# Designing a nanobody against a bacterial CoA-binding domain-containing protein

The site on this bacterial CoA-binding domain-containing protein posed a problem of mixed chemistry. One helical stretch offered valine, leucine and isoleucine side chains, which favor burial, while another presented arginine, lysine and asparagine, which need water or polar partners. A nanobody had to accommodate both.

All structures here were computed, and every binding outcome was a prediction drawn from a modeled interface, not a measurement. Residues are numbered sequentially along each chain, not by an antibody scheme.

Target sequence: MKEYTLVMGASENVQRYSNMAVRKLLNYNHKVKAFGNREGEINSVAITKDLIPYTDIDTITLYLNPTNQKPFYDYILGLNPRRVIFNPGTENRELQGKLKNAGIEYEEACTLVLLSINKY

Starting nanobody: QVQLVESGGGLVQAGDSLRLSCAASGRTSEIDLMAWFRQAPGKEREFVAAIDWVFRMTYYADSVRGRFTISKDNAKNTVNLRMNSLKSEDTAIYYCAADDVDSEGNLNGTNGLNYWGQGTQVTVSS

Modelled complex:
Amino acid sequence: MKEYTLVMGASENVQRYSNMAVRKLLNYNHKVKAFGNREGEINSVAITKDLIPYTDIDTITLYLNPTNQKPFYDYILGLNPRRVIFNPGTENRELQGKLKNAGIEYEEACTLVLLSINKY
Amino acid sequence: QVQLVESGGGLVQAGDSLRLSCAASGRTSEIDLMAWFRQAPGKEREFVAAIDWVFRMTYYADSVRGRFTISKDNAKNTVNLRMNSLKSEDTAIYYCAADDVDSEGNLNGTNGLNYWGQGTQVTVSS
């Protein structure tokens, strides 16, 4: 069963929403992988710069703007998650079209809010 | 500390409308999310609707989507839940809840929100 959430756009900066998302996901007992442009660590979750071909990603939550998403379209599709979450400011019609064609669900929502209201 | 006070509950008939209000007071500048939950007798508390302060996005449980509307009044730090087309299964105690910005991510609760009101009863008779 796919169990992991992949946070794309992860940062060690505690003031960034992606950092808060990693910490909140862990606090709510979700399994987390993190991808970002700088290697680092958030509460024992390593941030990798590498496009690791994970086989167990249920959810990708995006903290990348549409321009910064473009290099990762094939990677995201290839991970074949159940869903992709577009956090505020990351909405991308082009990628959403590709996700729909691949049968991958998506939603526009704040991951922190979904966790708070038990809809994650 | 934040205090939440619900109002507007009562006894109505199926098909009626009702408006719940939640007033936040205290250190309200830290609030970034307000929500409504409900708990019917013998059931677990369930999510109803939420609105965030930052992006003004609204969220609804499937069971109320299209019938309930959440909105906020920034001037009064008040969140309203307009409940249309009420059904007997909407009978519950309705709780207002809020979360704040936790700059360090120190979450004391396992699920849910940090602040809760006392609840207001909504009873829908058939």

Each design was compared with the parent sequence, meaning the best one up to that point. All swaps were made in the binder.

## Y59F

The CDR2 swap Y59F was predicted to impair binding. Binder Tyr59 had rested against target Val113, Leu114 and Ile117 and hydrogen-bonded to the backbone of Cys110. Phenylalanine keeps the ring but lacks the hydroxyl, so that bond probably mattered, although the variant could not be placed reliably.

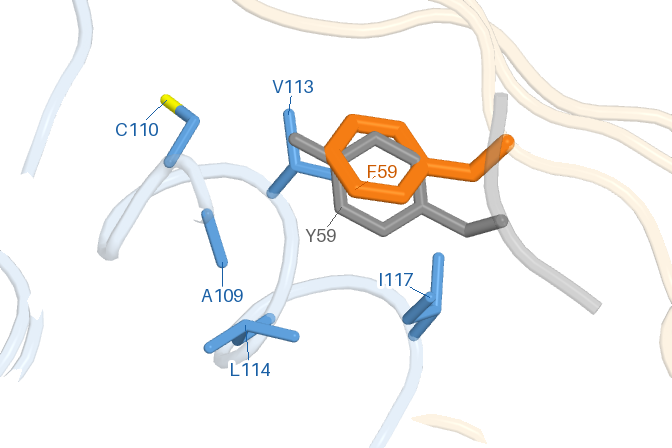
Y59F is shown with target Ala109, Cys110, Val113, Leu114 and Ile117, with the old side chain gray, the new one orange and the target's residues blue. These views use one predicted model apiece and draw its polar contacts as dashes; the text follows the consensus of the predictions, so the two can differ.

## V54W

V54W, also in CDR2, came out behind in the prediction. Binder Val54 had only grazed target Tyr17. No dependable complex emerged with tryptophan, whose large indole may have been hard to fit at this edge of the interface.

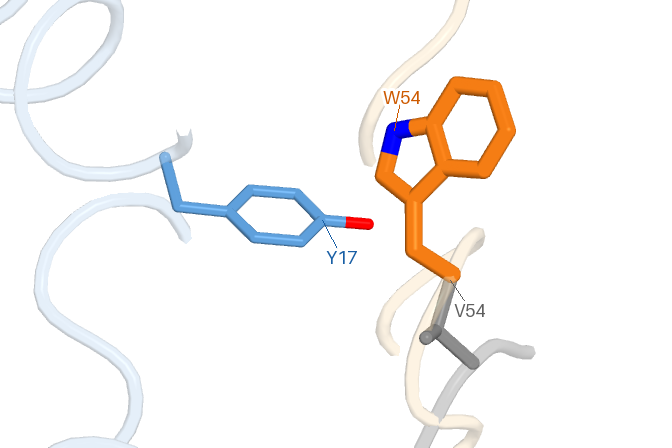
V54W is shown beside target Tyr17.

## L107G

In CDR3, L107G was predicted to diminish binding. Binder Leu107 had lain against target Lys24, whose long side chain offers nonpolar surface. The variant's position was uncertain, but removing the side chain may have cost that contact and loosened the loop.

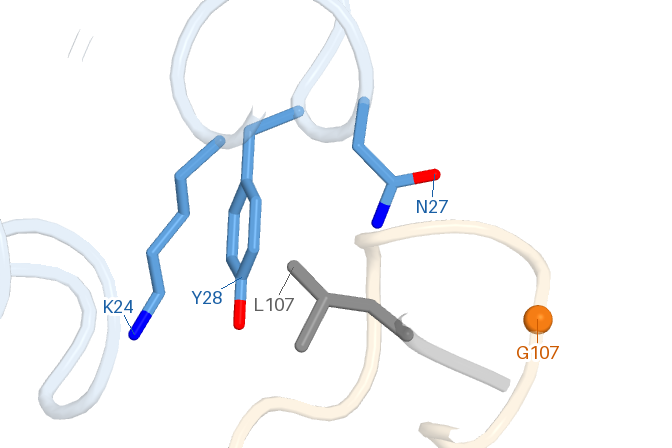
L107G is laid onto the parent's pose near target Lys24, Asn27 and Tyr28.

## L33T, Y59L and L107D

Together, L33T, Y59L and L107D were predicted to be harmful. In the binder, CDR1 Leu33 had covered target Val113, Tyr59 had bonded to the target backbone, and Leu107 had met target Lys24. The swaps reduced nonpolar surface and removed the tyrosine hydroxyl, but no trustworthy pose showed what followed.

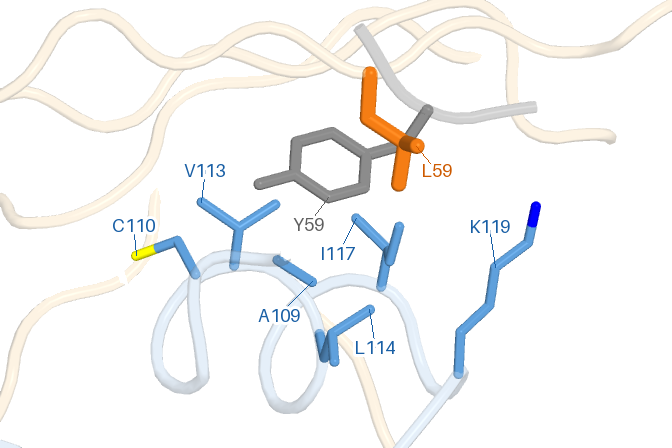
Y59L is shown with target Ala109, Cys110, Val113, Leu114, Ile117 and Lys119.

## N111T

The CDR3 swap N111T was predicted to improve binding greatly, and this design became the parent sequence. Binder Asn111 had leaned on target Tyr28, whereas threonine only brushed Tyr28, Ser116 and Asn118.

The larger changes lay elsewhere, as the nanobody shifted. Its framework Phe37 reached target Ile117, and its Val101 gained a backbone hydrogen bond to target Lys24 and contact with Leu112. Binder Asp99 gave up its salt bridge to target Lys24 and its hydrogen bond to Ser116, while binder Glu104 lost a backbone bond to target Arg23. The benefit probably came from this reseating, perhaps because beta-branched threonine favored a different loop shape.

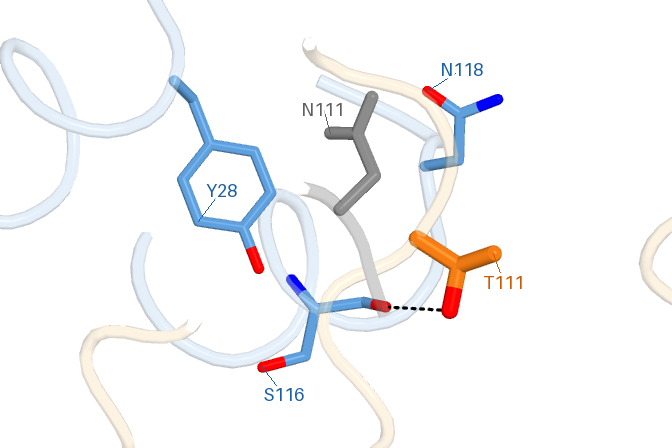
N111T is shown with target Tyr28, Ser116 and Asn118.

## L33F, D52E and Y59F

Combining L33F, D52E and Y59F was predicted to impair binding severely. Binder Leu33, Asp52 and Tyr59 had all converged on target Val113. Larger residues at 33 and 52 may have crowded it while position 59 lost its hydroxyl, though there was no reliable complex to confirm this.

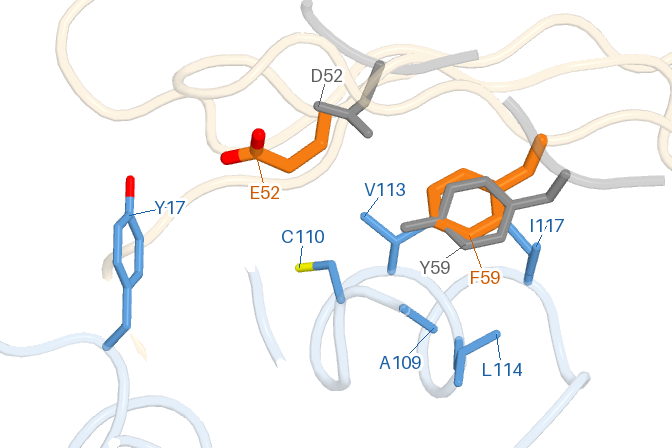
Y59F and D52E are shown with target Tyr17, Ala109, Cys110, Val113, Leu114 and Ile117.

## V54M, F55H and T111V

The design with V54M, F55H and T111V came out far behind in the prediction. Binder Phe55 had sat against target Tyr17, Pro88 and Cys110, while binder Val54 and Thr111 made only glancing contacts. More polar histidine may have suited that patch poorly, but the pose was unresolved and no swap could be singled out.

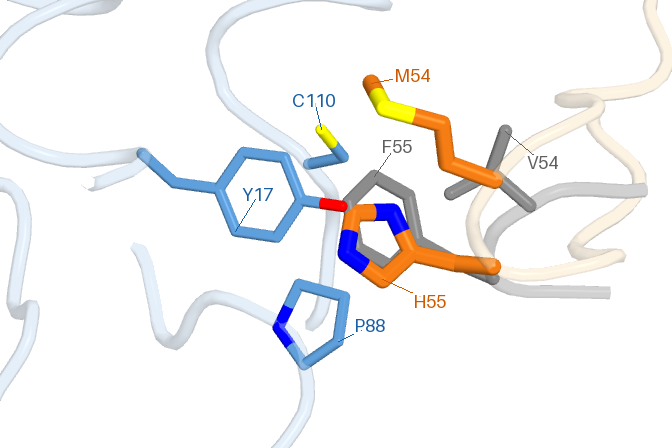
F55H and V54M are shown with target Tyr17, Pro88 and Cys110.

## E104Q

E104Q, in CDR3, was predicted to be harmful. In the parent sequence, binder Glu104 formed a salt bridge with target Arg23 and a backbone hydrogen bond to Asn27. Neutral glutamine merely skimmed target Val14 in a shifted complex. The binder also lost contacts from Phe37 to target Ile117, Phe55 to target Cys110 and Val101 to target Lys24. In this background, the charge may have helped hold the loop in place.

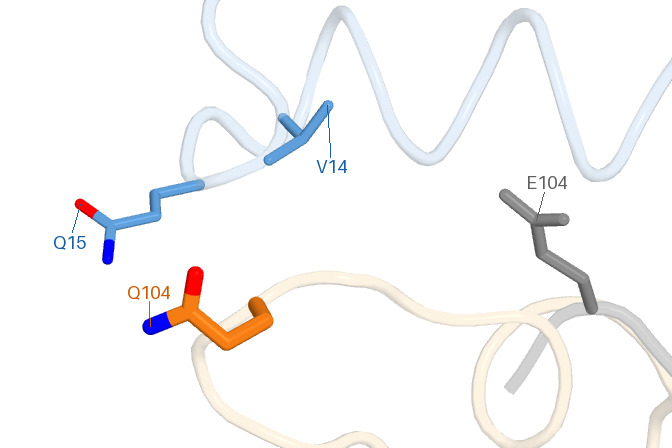
E104Q is shown near target Val14 and Gln15, with the old binder laid onto the new pose.

## L33I, D52L and F55M

L33I, D52L and F55M were together predicted to diminish binding sharply. The nanobody moved, bringing its Ile33 against target Leu112, Val113 and Ser116, and its Leu52 against target Tyr17, Cys110 and Leu112. Binder Met55 touched target Tyr17 and made a backbone bond to it, but lacked phenylalanine's reach to Pro88 and Cys110.

New polar links appeared, including a salt bridge from binder Asp32 to target Lys24. However, binder Tyr59 lost its bond to target Cys110 and its contact with Leu114, and the gains apparently did not compensate.

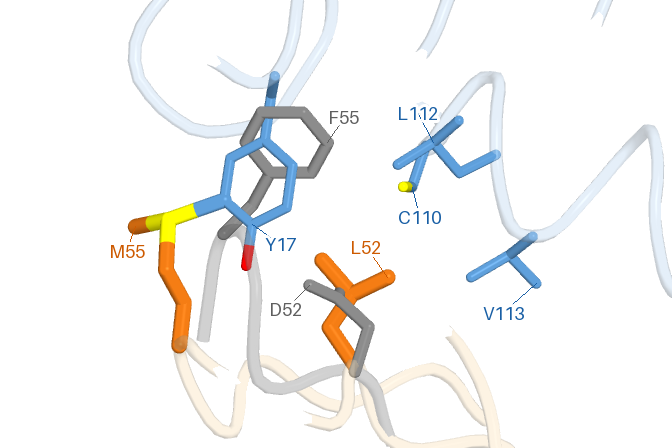
F55M and D52L are shown with target Tyr17, Cys110, Leu112 and Val113, with the old binder laid onto the new pose.

## Y59R

Y59R was predicted to be very harmful. Binder Tyr59 had spanned target Ala109, Val113, Leu114 and Ile117 while bonding to Cys110. Arginine can donate hydrogen bonds, but its flexible, charged side chain was probably a poor match for this nonpolar surface. No convincing placement was found.

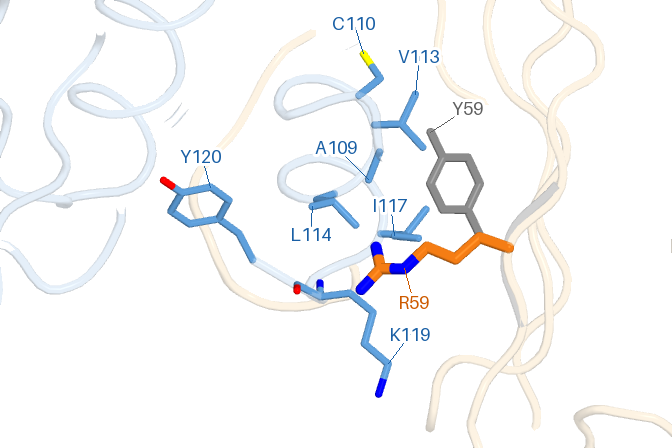
Y59R is laid onto the parent's pose among target residues including Cys110, Val113, Leu114 and Ile117.

## F55Y, Y59H and D102E

With F55Y, Y59H and D102E, the design came out far behind in the prediction. The swaps altered both CDR2 rings and lengthened binder Asp102, which had touched target Met20. Histidine may have been too short to reproduce tyrosine's bond to the target backbone, but the uncertain geometry left the cause open.

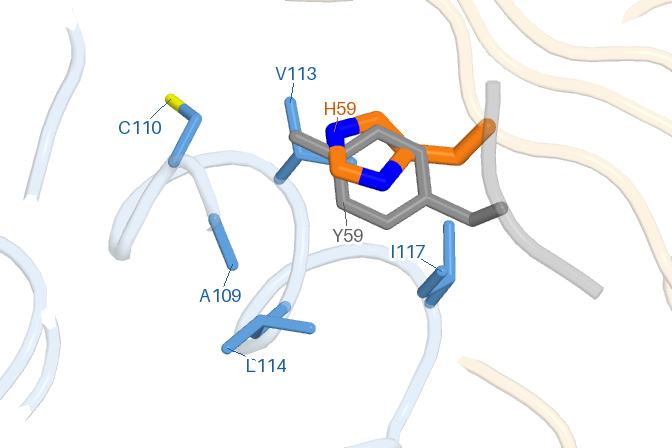
Y59H is shown with target Ala109, Cys110, Val113, Leu114 and Ile117.

## D102W

The CDR3 swap D102W was predicted to impair binding. Tryptophan kept aspartate's contact with target Met20 and added Tyr17 and Leu112. The contacts did not explain the result, which showed that touching more of the target was no guarantee of a better prediction.

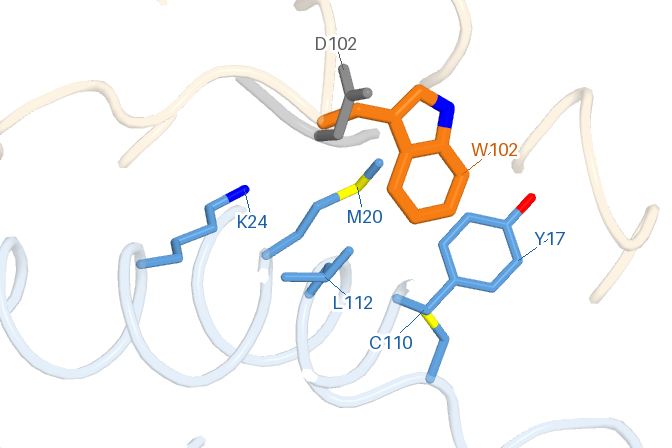
D102W is shown with target Tyr17, Met20, Lys24, Cys110 and Leu112.

## T110G

T110G came out behind in the prediction. Binder Thr110, in CDR3, had no persistent contact with the target, and glycine only brushed target Asn118. Any cost was presumably indirect, perhaps through added loop flexibility.

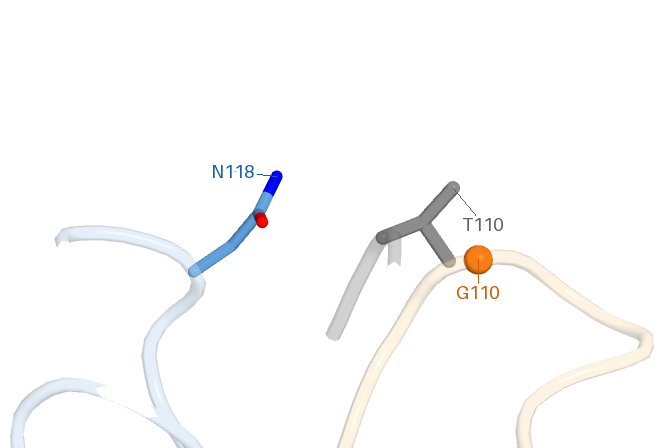
T110G is shown beside target Asn118.

## L33F, Y59F and L113I

L33F, Y59F and L113I were predicted to diminish binding greatly. Binder Leu33 and Tyr59 had flanked target Val113, and binder Leu113 in CDR3 had rested on target Ser116. Like the earlier design containing L33F and Y59F, this one had no credible pose, which cast suspicion on the shared swaps without separating them.

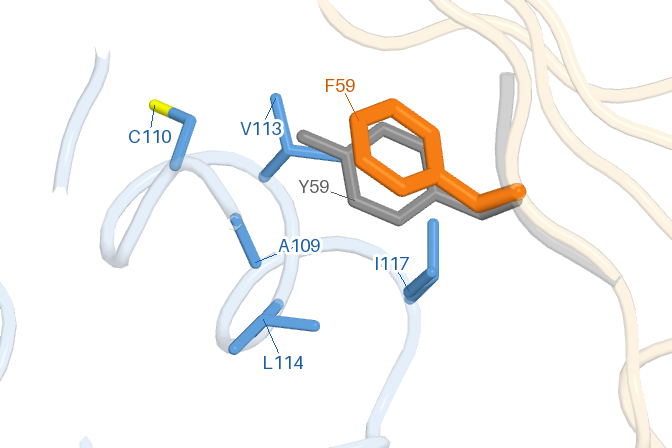
Y59F is laid onto the parent's pose with target Ala109, Cys110, Val113, Leu114 and Ile117.

## V101I, E104Q and T110G

The CDR3 combination V101I, E104Q and T110G was predicted to boost binding, and all three joined N111T in the parent sequence. Binder Ile101 kept the backbone bond to target Lys24 and the contact with Val113, while trading Leu112 for Cys110. Binder Gln104 gave up the salt bridge but lay along target Arg23 and Lys24, hydrogen-bonded to the backbones of Met20 and Lys24, and retained its own backbone bond to Asn27. Binder Gly110 made no lasting contact.

E104Q and T110G had each been predicted to be harmful alone, so their effects appeared to depend on the rest of the loop.

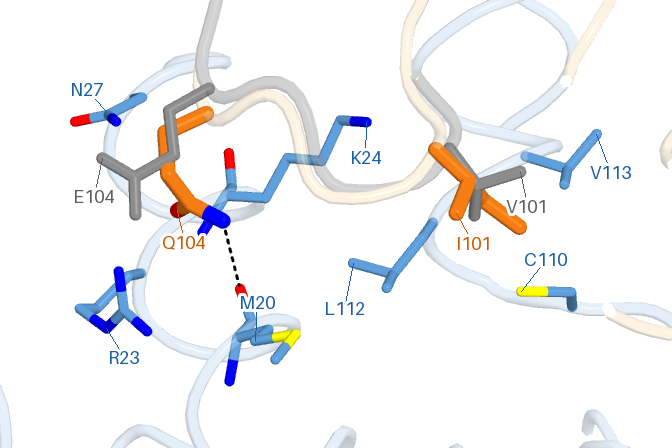
E104Q and V101I are shown with target Met20, Arg23, Lys24, Asn27, Cys110, Leu112 and Val113.

## L113F

L113F was predicted to be harmless, leaving binding about the same, and it was not carried forward. Phenylalanine kept leucine's contact with target Ser116 and reached Ile117, but binder Phe37 lost its own contact with that isoleucine. The gain and loss may have canceled.

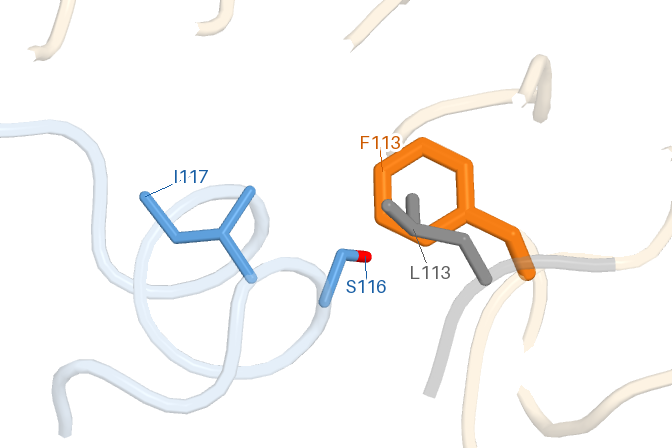
L113F is shown with target Ser116 and Ile117.

## G105Y, N106L and L113F

Introducing G105Y, N106L and L113F was predicted to impair binding strongly. Binder Gly105 had grazed target Tyr28, but neither Tyr105 nor Leu106 of the binder found a steady partner, and its Phe113 behaved as before. Binder Gly110 gained a backbone bond to target Asn27, yet binder Ser103 lost one to target Lys24 and binder Gln104 left target Arg23. Since L113F alone was neutral, the other swaps probably disturbed the loop.

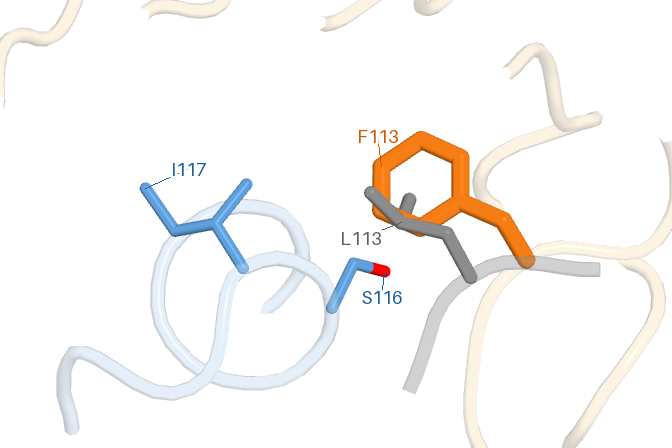
The L113F swap of this design is shown with target Ser116 and Ile117.

## I101V

The reversion I101V came out far behind in the prediction. Binder Ile101 had bonded through its backbone to target Lys24 and nestled against Cys110 and Val113, whereas valine held no stable contact in the shifted complex. Binder Ser103 and Gln104 lost their bonds to target Lys24, and Gln104 also parted from target Arg23.

Valine had made contacts here when the binder carried Glu104 and Thr110. Isoleucine's extra carbon therefore seemed especially important alongside Gln104 and Gly110.

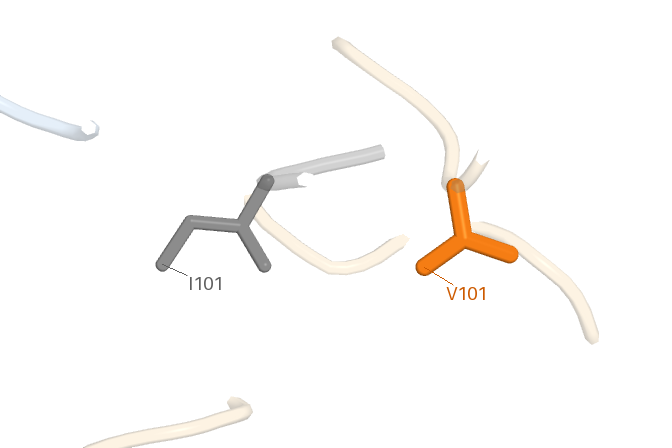
I101V is shown with the old binder laid onto the new pose and no target residue near enough to draw.

## The design with V101I, E104Q, T110G and N111T

The best design overall carried V101I, E104Q, T110G and N111T. It came out far ahead of the starting nanobody in the prediction, and its interface was modeled with confidence.

Final sequence: QVQLVESGGGLVQAGDSLRLSCAASGRTSEIDLMAWFRQAPGKEREFVAAIDWVFRMTYYADSVRGRFTISKDNAKNTVNLRMNSLKSEDTAIYYCAADDIDSQGNLNGGTGLNYWGQGTQVTVSS

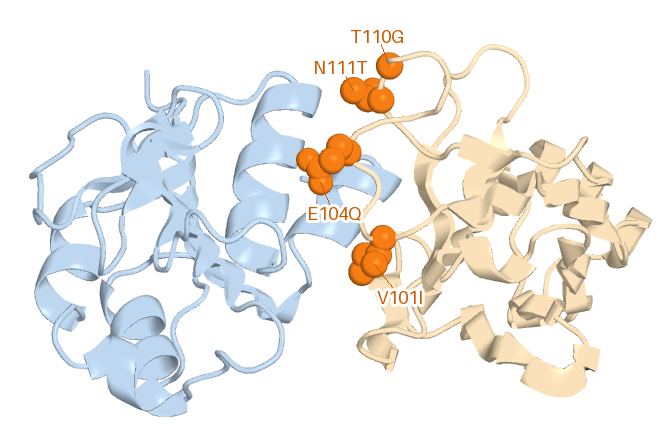
The whole final complex is shown with the target pale blue, the binder pale orange and the side chains that differ from the start as orange spheres.

## What this target wanted from a binder

The predictions favored a close, largely nonpolar fit around target Val113, Leu114 and Ile117. Tyrosine at binder position 59 supplied both a ring for that surface and a hydroxyl for the backbone of target Cys110. Binder Leu33 and Asp52 covered target Val113, binder Phe37, Phe47 and Ala50 surrounded target Ile117, and binder Phe55 extended the patch to target Tyr17 and Pro88.

Along target Met20 to Tyr28, the predictions favored a CDR3 held by hydrogen bonds involving backbone atoms, even at the expense of salt bridges. In the binder, this meant a small threonine at 111 and a nonpolar isoleucine at 101, accompanied by glutamine's neutral amide at 104 and glycine at 110.

The models disfavored every design that replaced binder Tyr59, as well as tryptophan at 54 or 102 and, in the starting sequence, glycine at 107. Swaps at binder positions 33, 52, 55, 105 and 106 also fared poorly, though they were tried only in combinations. Gln104 and Gly110 were favored only in the company of Ile101, so the predictions supported treating these loop positions as a unit.